The surface covered by this antibody Fv was mostly helical: a stretch rich in glutamate and arginine, broken up by small and nonpolar side chains, together with an adjoining loop. It belonged to a helicase-associated domain-containing protein from Bacteroidales.

The target sequence, possibly a single domain of that protein: MTQDEKWMLKYNEVVVFIETNHRNPSRHRLEEHDMLNWVKANRKVMNAGKMRPERVEAFGRLMALMEEYKRKNQYE

The starting design: VH: EVQLVQSGAEVKKPGESLKISCKGSGYYFSFYLIAWVRQMPGKGLEWMGMIFPGVGFIYYSPSFQGQVTISADKSITTAYLQWSSLKASDTAMYYCARLGKNGGAALQYWGQGTLVTVSS VL: DIVMTQTPLSSPVTLGQPASISCRSSQSLVSSDGNSYLSWLQQRPGQPPRLLIYKASNRASGVPDRFSGSGAGTDFTLKISRVEAEDVGVYYCMQSYELPWTFGGGTKVEIK

In silico complex, binder last:
């Protein structure tokens, strides 16, 4: 499995999680930490301006989606 | 249809401040990257930087770092480019452009441009 | 920064004849997905730029099929199969492989 395929599988896992559960992964749930760590690592790459061009549009949309659900779930 | 509408032409003196705008419509503003591009009179295109409004991510080209401020206001679907102290060398046409959704990281939609003239 | 070099600087063309514009990058634009992150823009006199081609060879929506892009890696070509009067303008290549994104210097196409 290529690095691009692995990245896209994890991306889809996070998106499906959020859309299915109508919330972001929680730092208070151990089984969800892998998704949060993946997001955090990719956010650092994006902020450094080093994200591969094929990922910029998708990851940016994921970040915007997560921000929307962050506001909805402010009491968690 | 996606539209980017920029604020009108500006005539300024060196040392003055300026904030020009780019209003997006026809799409969900928070989900798409906006870039700023400079074109000095008779010259080519220069990529200045970009903002992802949904999360406030901003990247400046090294040539423009510290020279301008890029920002956005999601509530009115508007991106901004601003100078705290204009120089004559800032005289140029300024474009905003939105990234497409085709996975090409390409500037698919363009504003009409804002001409900024800085003269003493 | 990736340097983008366009040739020729000016391309006078007889109406109805083909035009060919070259763009070369200082390093490969191929990402891990196998695509080259090179786009072509057209700027008609007095107008904003317009996207023609993305990922080296894909025409943007509404772009006539007389425009075609080819190449990969470091060498890219934009072809206009039959130049029309409305094709007059300056053509730019742009790389979006790595930040900062950079443009070529432009190629002016004009009718002779």
């Amino acid at each position: 499995m290529t690095q691009d395929e692995k990245w896209m599988l994890k991306y889809n896992e996070v998106v499906v999680f959020i859309e299915t559960n109508h919330r972001n992964p929680s730092r208070h749930r151990l089984e969800e930490h892998d998704m949060l760590n993946w997001v955090k690592a990719n956010r650092k790459v994006m902020n450094a301006g080093k994200m591969r061009p094929e990922r910029v549009e998708a990851f940016g949309r994921l970040m915007a989606l997560m921000e929307e659900y962050k506001r909805k779930n402010q009491y968690e | 249809e996606v539209q980017l509408v920029q604020s009108g032409a500006e005539v300024k003196k060196p040392g003055e401040s300026l904030k020009i705008s780019c209003k997006g419509s026809g799409y969900y503003f928070s989900f798409y990257l906006i870039a700023w591009v400079r074109q000095m009179p008779g010259k080519g295109l220069e990529w200045m930087g970009m903002i992802f409004p949904g999360v406030g991510f901003i990247y400046y080209s090294p040539s423009f770092q510290g020279q301008v401020t890029i920002s956005a206001d999601k509530s009115i679907t508007t991106a901004y480019l601003q100078w705290s102290s204009l120089k004559a060398s800032d005289t140029a046409m300024y474009y905003c452009a939105r990234l497409g959704k085709n996975g090409g990281a390409a500037l698919q939609y363009w504003g009409q441009g804002t001409l900024v003239t800085v003269s003493s | 920064d990736i340097v983008m070099t366009q040739t020729p600087l000016s391309s006078p063309v007889t109406l109805g004849q083909p035009a060919s514009i070259s763009c070369r990058s200082s390093q490969s634009l191929v990402s891990s997905d196998g695509n080259s992150y090179l786009s072509w823009l057209q700027q008609r006199p007095g107008q904003p730029p317009r996207l023609l081609i993305y990922k080296a060879s894909n025409r943007a929506s509404g772009v006539p099929d007389r425009f075609s892009g080819s190449g990969a890696g470091t060498d890219f070509t934009l072809k206009i199969s039959r130049v029309e009067a409305e094709d007059v303008g300056v053509y730019y290549c742009m790389q979006s492989y790595e930040l900062p994104w950079t443009f070529g210097g432009g190629t002016k196409v004009e009718i002779k």

All structures and effects on binding below came from computer prediction, and none was measured at the bench. Binder residues carry H: or L: for the heavy or light chain, while target residues have no prefix. Numbering runs sequentially along each chain.

## Trial 1: Leucine in CDR-H2

Predicted binding strength for H:Phe52Leu was far higher than for the starting design, and the replacement was kept. Phenylalanine had rested against Met46 and Gly60, whereas leucine held only Gly60, and H:Leu99 lost its packing against Glu57. Lost contacts do not explain such a gain, though a smaller nonpolar side chain may have fitted the helix more comfortably.

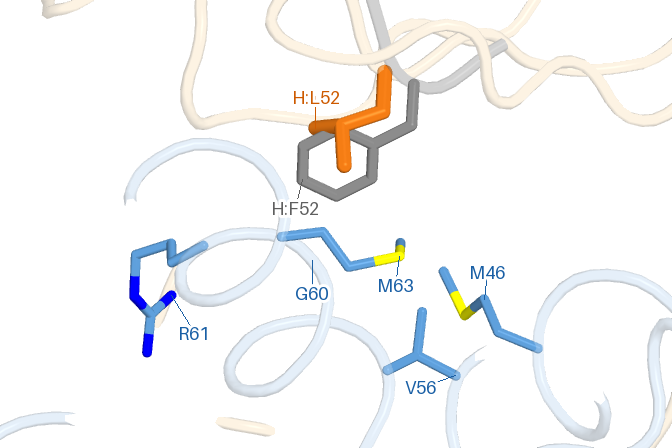
H:Phe52Leu near Met46 and Gly60, with the old side chain in gray, the new one in orange and target residues in blue. Each close-up shows one of several predicted models, with close polar atoms joined by dashes; only those that persist from model to model count as bonds in the text.

## Trial 2: Two lysines and a threonine

With H:Ala106Lys/L:Ser32Lys/L:Leu99Thr, the binder was predicted to bind far less avidly than the best design so far. L:Lys32 still lay against Arg52 but lacked serine's hydrogen bonds to Asp4 and Glu54. That loss, plus a positive charge beside arginine, may have outweighed new contacts such as a hydrogen bond from L:Thr99 to the Gly49 backbone. H:106 only grazed Glu57 either way.

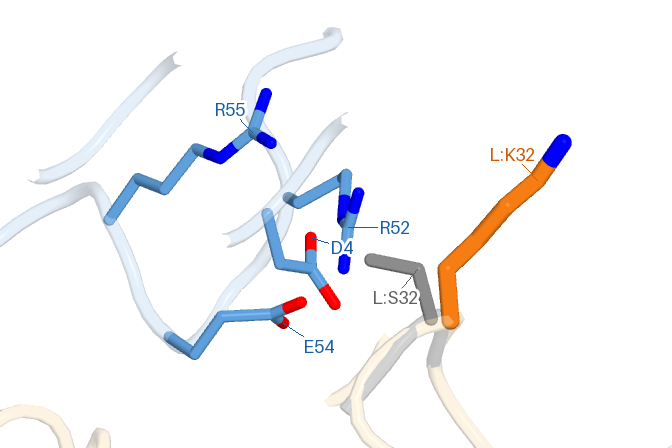
L:Ser32Lys beside Asp4, Arg52 and Glu54.

## Trial 3: Lysines in CDR-H3 and CDR-L1

H:Gly100Lys/L:Ser31Lys produced far looser modelled binding than the best design so far. L:Ser31 had touched Pro53 and hydrogen-bonded to Glu54, while H:Gly100 had brushed Glu57. Lysines might seem natural partners for those glutamates, but the variant could not be placed reliably on the target. Perhaps the long side chains lacked room.

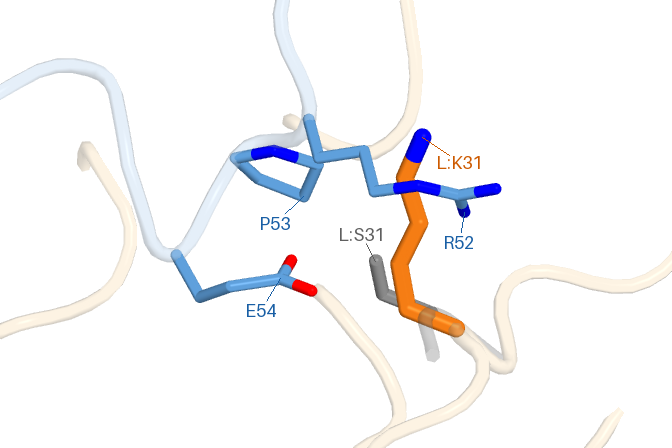
L:Ser31Lys near Pro53 and Glu54, with the variant laid onto the earlier design's pose.

## Trial 4: A methyl added, a hydroxyl removed

As a pair, H:Gly104Ala/L:Tyr37Phe appeared binding-neutral in the prediction and was not kept. L:Phe37 covered Pro53 and Glu54 as tyrosine had, suggesting that the ring mattered more than the hydroxyl. H:104 remained at the edge of Glu57. The H:Lys101 backbone gained hydrogen bonds to Glu57 and Arg61, while H:Phe57 let go of Asn47.

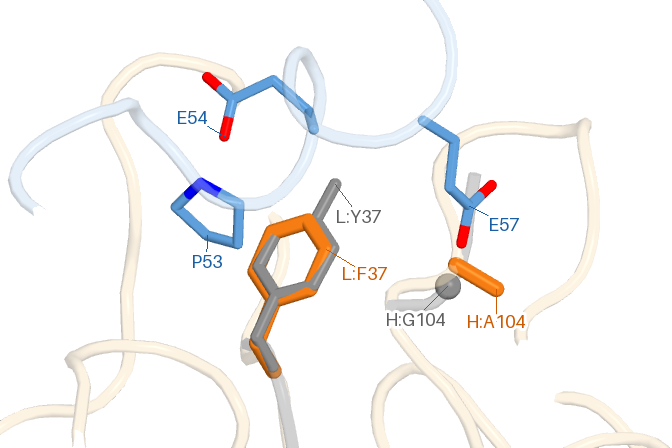
H:Gly104Ala/L:Tyr37Phe around Pro53, Glu54 and Glu57.

## Trial 5: Histidine and aspartate near Arg61

Computed binding strength for H:Phe31His/H:Lys101Asp was higher than for the best design so far, and both replacements were carried forward. Histidine stayed against Arg61 and Ala64, trading the Leu65 contact for a hydrogen bond to Glu68. H:Asp101, like the lysine, hardly reached Glu57 or Arg61, but the H:Gly104 backbone gained a hydrogen bond to Glu57. Either replacement could have been responsible.

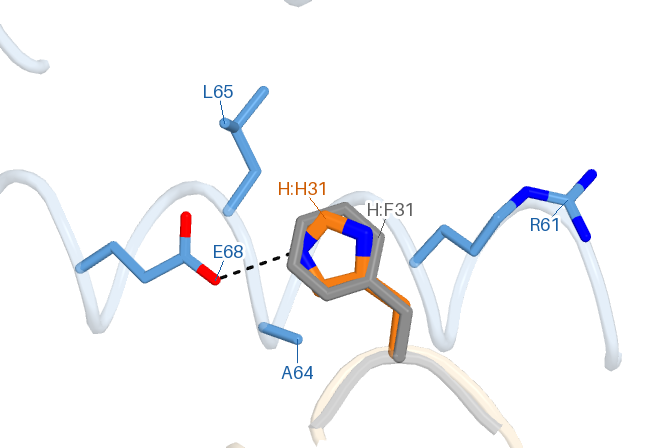
H:Phe31His among Arg61, Ala64, Leu65 and Glu68.

## Trial 6: Redistributing aromatic rings

With H:Phe57Gln/L:Asp33Tyr/L:Ser96Trp, the binder was expected to bind far less avidly, and no dependable pose emerged. H:Phe57 had covered Met46 and Asn47, L:Asp33 had lain against Glu54 with a backbone hydrogen bond to Asp4, and L:Ser96 had skimmed Pro53. Losing one ring's packing while crowding in two others was a possible cause.

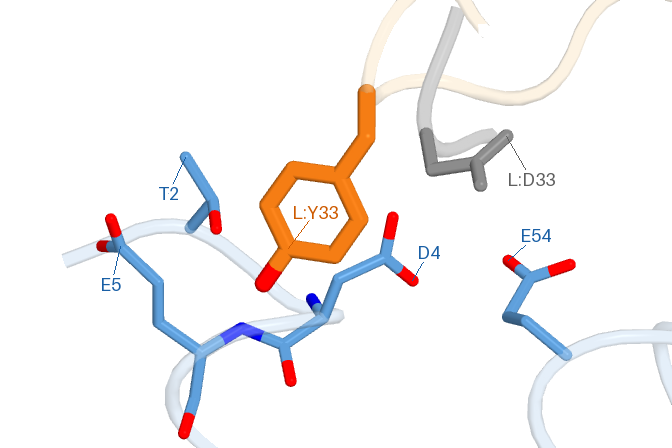
L:Asp33Tyr near Asp4, Glu5 and Glu54.

## Trial 7: Methionine at the base of CDR-H3

H:Leu99Met produced looser predicted binding than the best design so far. Leucine had scarcely met Val56 and Glu57, and methionine packed against both. The added contact does not explain the decline, although pinning down a more flexible side chain may have carried a cost.

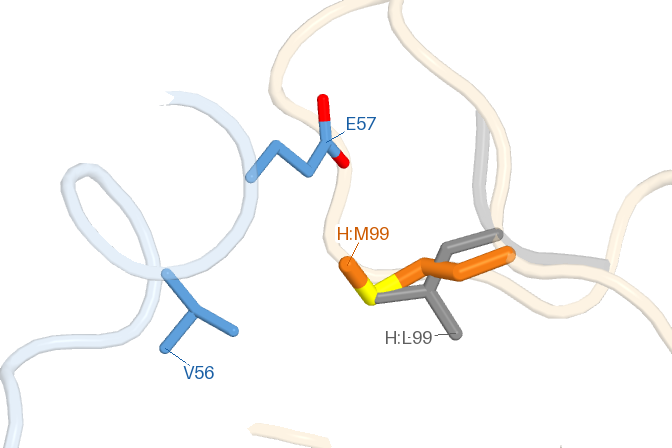
H:Leu99Met beside Val56 and Glu57.

## Trial 8: Proline in CDR-H3

Taken on its own, H:Asp101Pro appeared neutral for modelled binding and was not kept. Proline retained aspartate's faint contact with Glu57 but not with Arg61. H:Asn102 exchanged a backbone hydrogen bond to Glu57 for a hydrogen bond to Arg61, and H:Leu99 settled against Glu57. A negative charge at H:101 therefore seemed dispensable.

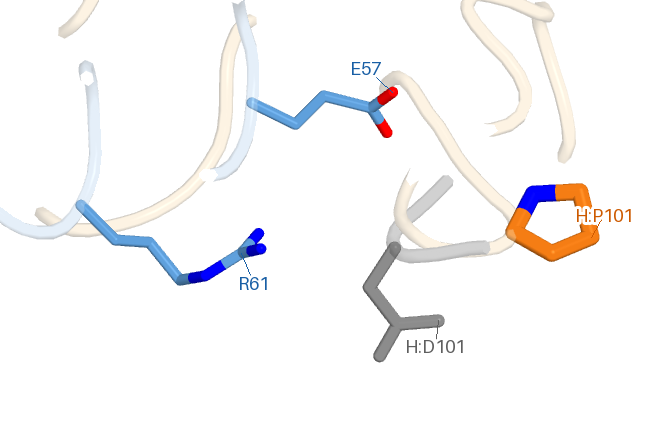
H:Asp101Pro near Glu57 and Arg61.

## Trial 9: Arginine and leucine

Predicted binding strength for H:Gly100Arg/L:Ser31Leu was far lower than for the best design so far. As in trial 3, enlarging these two small residues left no trustworthy pose. Leucine could not supply serine's side-chain hydrogen bond to Glu54, but the arginine may have mattered just as much.

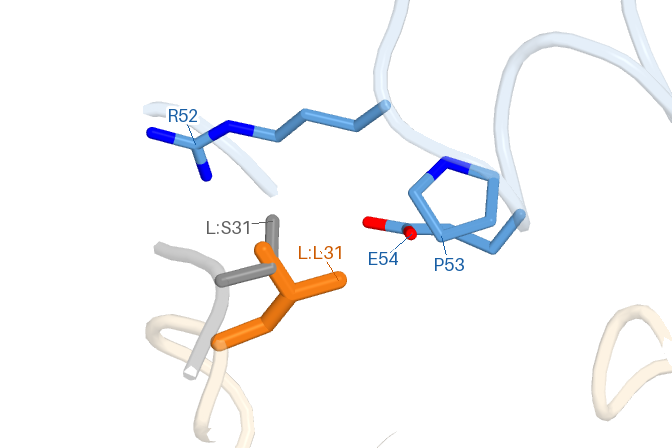
L:Ser31Leu beside Arg52, Pro53 and Glu54.

## Trial 10: Changes in three loops

With H:His31Val/L:Ser31Phe/L:Ser96Arg, the binder was computed to bind far less avidly, and its pose shifted. H:Val31 left the Arg61 region for Glu5, Met8, Leu9 and Asn12, while L:Phe31 met Leu65 instead of Pro53 and Glu54. L:Arg96 ended up near the like charge of Arg61, and H:Tyr28 lost Glu68. Changing anchoring residues on both chains may have unseated the binder.

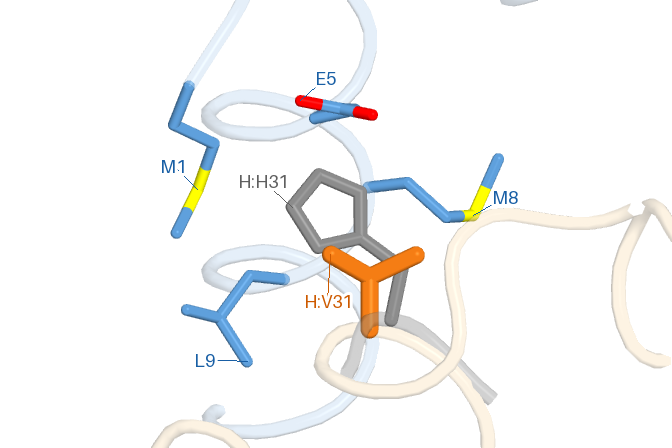
H:His31Val near Glu5, Met8 and Leu9, with the old binder laid onto the new pose.

## Trial 11: Two branched side chains and a serine

H:Ser30Thr/H:Gly100Ile/L:Tyr97Ser produced looser modelled binding than the best design so far. Both heavy-chain positions stayed peripheral, while serine gave up most of tyrosine's contact with Pro53. Aromatic rings pack well against proline, so that loss was a plausible cause. Other contacts moved too: H:His31 shifted its packing from Arg61 to Glu68, and a backbone hydrogen bond to Glu57 passed from H:Gly104 to H:Asp101.

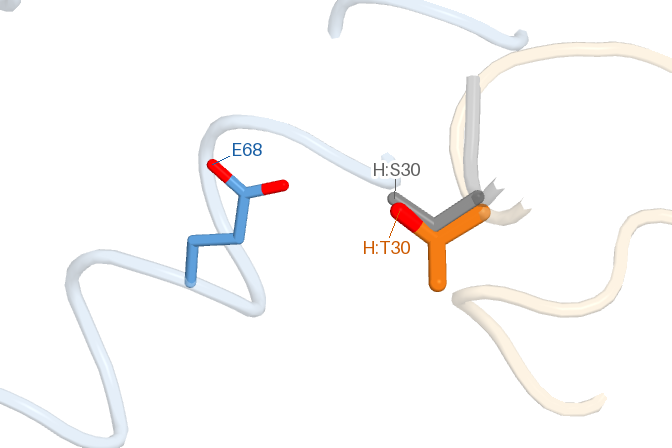
H:Ser30Thr near Glu68.

## Trial 12: Exchanging two tyrosines

Together, H:Tyr28Lys/L:Tyr97Trp appeared to disfavor binding in the prediction. H:Tyr28 had packed against Glu68 and hydrogen-bonded to it, but lysine found no lasting partner despite its complementary charge. Tryptophan kept Pro53 and added Arg52, while L:Ser31 lost Pro53 and H:His31 again shifted its packing from Arg61 to Glu68. The larger ring apparently did not offset the losses.

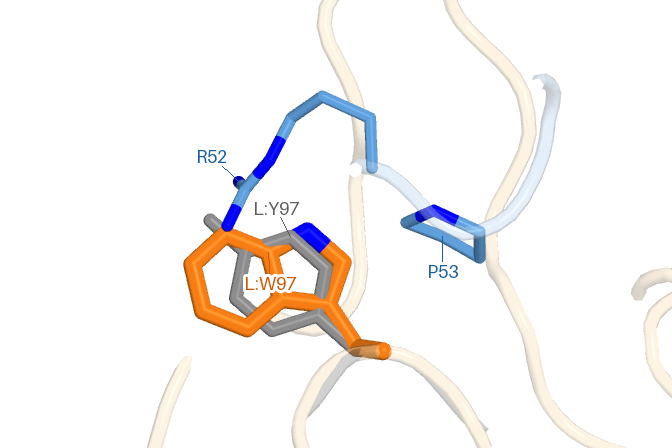
L:Tyr97Trp beside Arg52 and Pro53.

## Trial 13: Aspartate, leucine and phenylalanine

Computed binding strength for H:Leu52Asp/H:Phe57Leu/L:Tyr37Phe was far lower than for the best design so far. H:Leu57 and L:Phe37 kept their predecessors' partners, but H:Asp52 only brushed Gly60 and Met63. Suspicion fell mainly on the aspartate, since a charge is costly to shield from water against a nonpolar patch, though it was never tried alone.

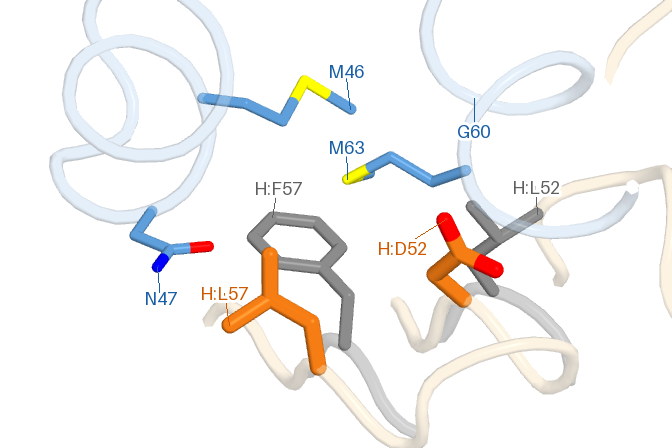
H:Leu52Asp/H:Phe57Leu near Met46, Asn47, Gly60 and Met63.

## Trial 14: Two valines and an aspartate

With H:Leu99Val/H:Ala105Val/L:Tyr37Asp, the binder was predicted to bind far less avidly, and its placement was uncertain. Aspartate removed the ring that had covered Pro53 and Glu54 and may have repelled that glutamate. The valines might also have disturbed CDR-H3, where the H:Ala105 backbone had hydrogen-bonded to Glu57.

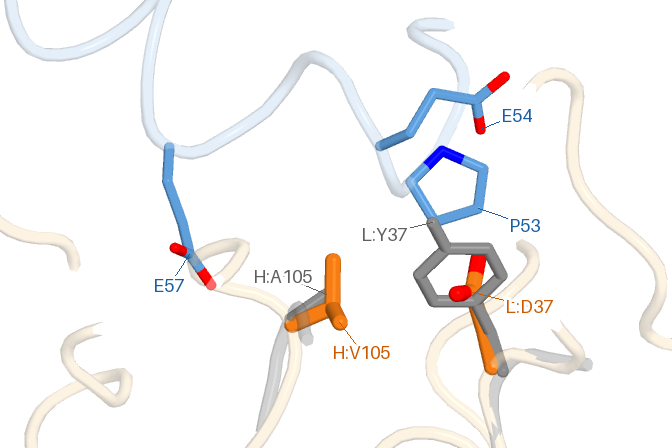
H:Ala105Val/L:Tyr37Asp near Pro53, Glu54 and Glu57, with the variant laid onto the earlier design's pose.

## Trial 15: Serine in CDR-H2

H:Gly54Ser produced far looser predicted binding than the best design so far. Glycine had lightly touched Ala64 and Glu67, and serine pressed against Ala64. H:Leu52 gained Met63, while H:His31 lost Arg61. These modest changes hardly account for so large a drop. The loop may have needed glycine's small size or its unusual backbone freedom.

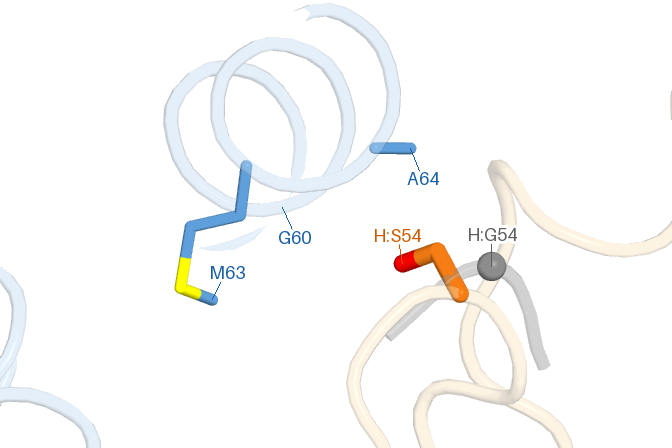
H:Gly54Ser beside Gly60, Met63 and Ala64.

## Trial 16: Arginine, phenylalanine and isoleucine

As a group, H:Tyr28Arg/H:His31Phe/H:Val55Ile appeared to favor modelled binding, and all three replacements were kept. Arginine turned tyrosine's hydrogen bond with Glu68 into a salt bridge, which lysine had not managed in trial 12. Phenylalanine gave up histidine's hydrogen bond but lay across Arg61, Ala64, Leu65 and Glu68. Isoleucine held Met63 and reached Glu67, and H:Tyr32 gained contact with Arg61. Charge pairing and broader packing could both have helped, but their shares could not be separated.

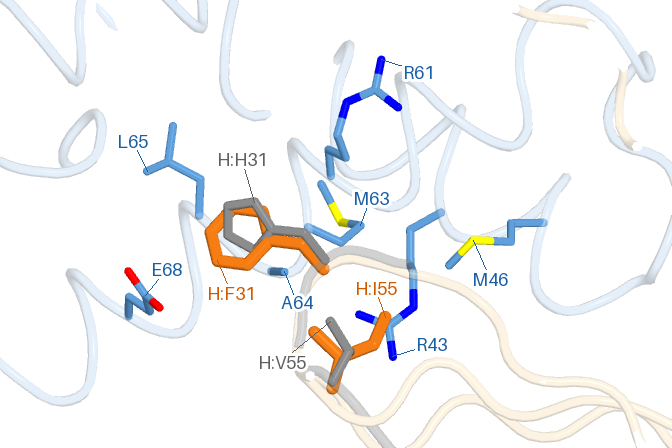
H:His31Phe/H:Val55Ile among Arg61, Met63, Ala64, Leu65 and Glu68.

## What this target wanted from a binder

The best design overall came from trial 16 and was predicted to bind far more strongly than the start. It carried H:Tyr28Arg/H:Phe52Leu/H:Val55Ile/H:Lys101Asp, with H:31 back at phenylalanine and the light chain unchanged.

The final design: VH: EVQLVQSGAEVKKPGESLKISCKGSGYRFSFYLIAWVRQMPGKGLEWMGMILPGIGFIYYSPSFQGQVTISADKSITTAYLQWSSLKASDTAMYYCARLGDNGGAALQYWGQGTLVTVSS VL: DIVMTQTPLSSPVTLGQPASISCRSSQSLVSSDGNSYLSWLQQRPGQPPRLLIYKASNRASGVPDRFSGSGAGTDFTLKISRVEAEDVGVYYCMQSYELPWTFGGGTKVEIK

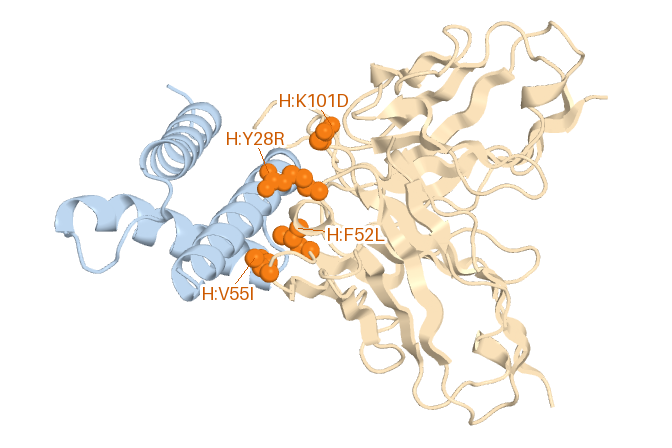
The whole final complex, with the target in pale blue, the binder in pale orange and side chains that differ from the start as orange spheres.

On the heavy chain, the predictions favored well-fitted nonpolar side chains, most clearly leucine over phenylalanine at H:52, facing Gly60, with glycine retained at H:54. The best design also placed H:Ile55 on Met63, H:Phe57 on Met46 and Asn47, and a ring at H:31 over Arg61 and Ala64. H:Arg28 paired with Glu68, while the backbone from H:Asn102 to H:Ala105 held Glu57.

On the light chain, the favored designs kept small hydrogen-bonding serines at L:31 and L:32 beside Glu54, and an aromatic ring at L:37 against Pro53.

The predictions argued directly against serine at H:54 and methionine at H:99. Less directly, through combined replacements, they argued against aspartate at H:52 or L:37 and against bulky residues at L:31, L:32, L:96 or H:100. Neither extra contact nor a lysine near a glutamate was enough to ensure stronger predicted binding.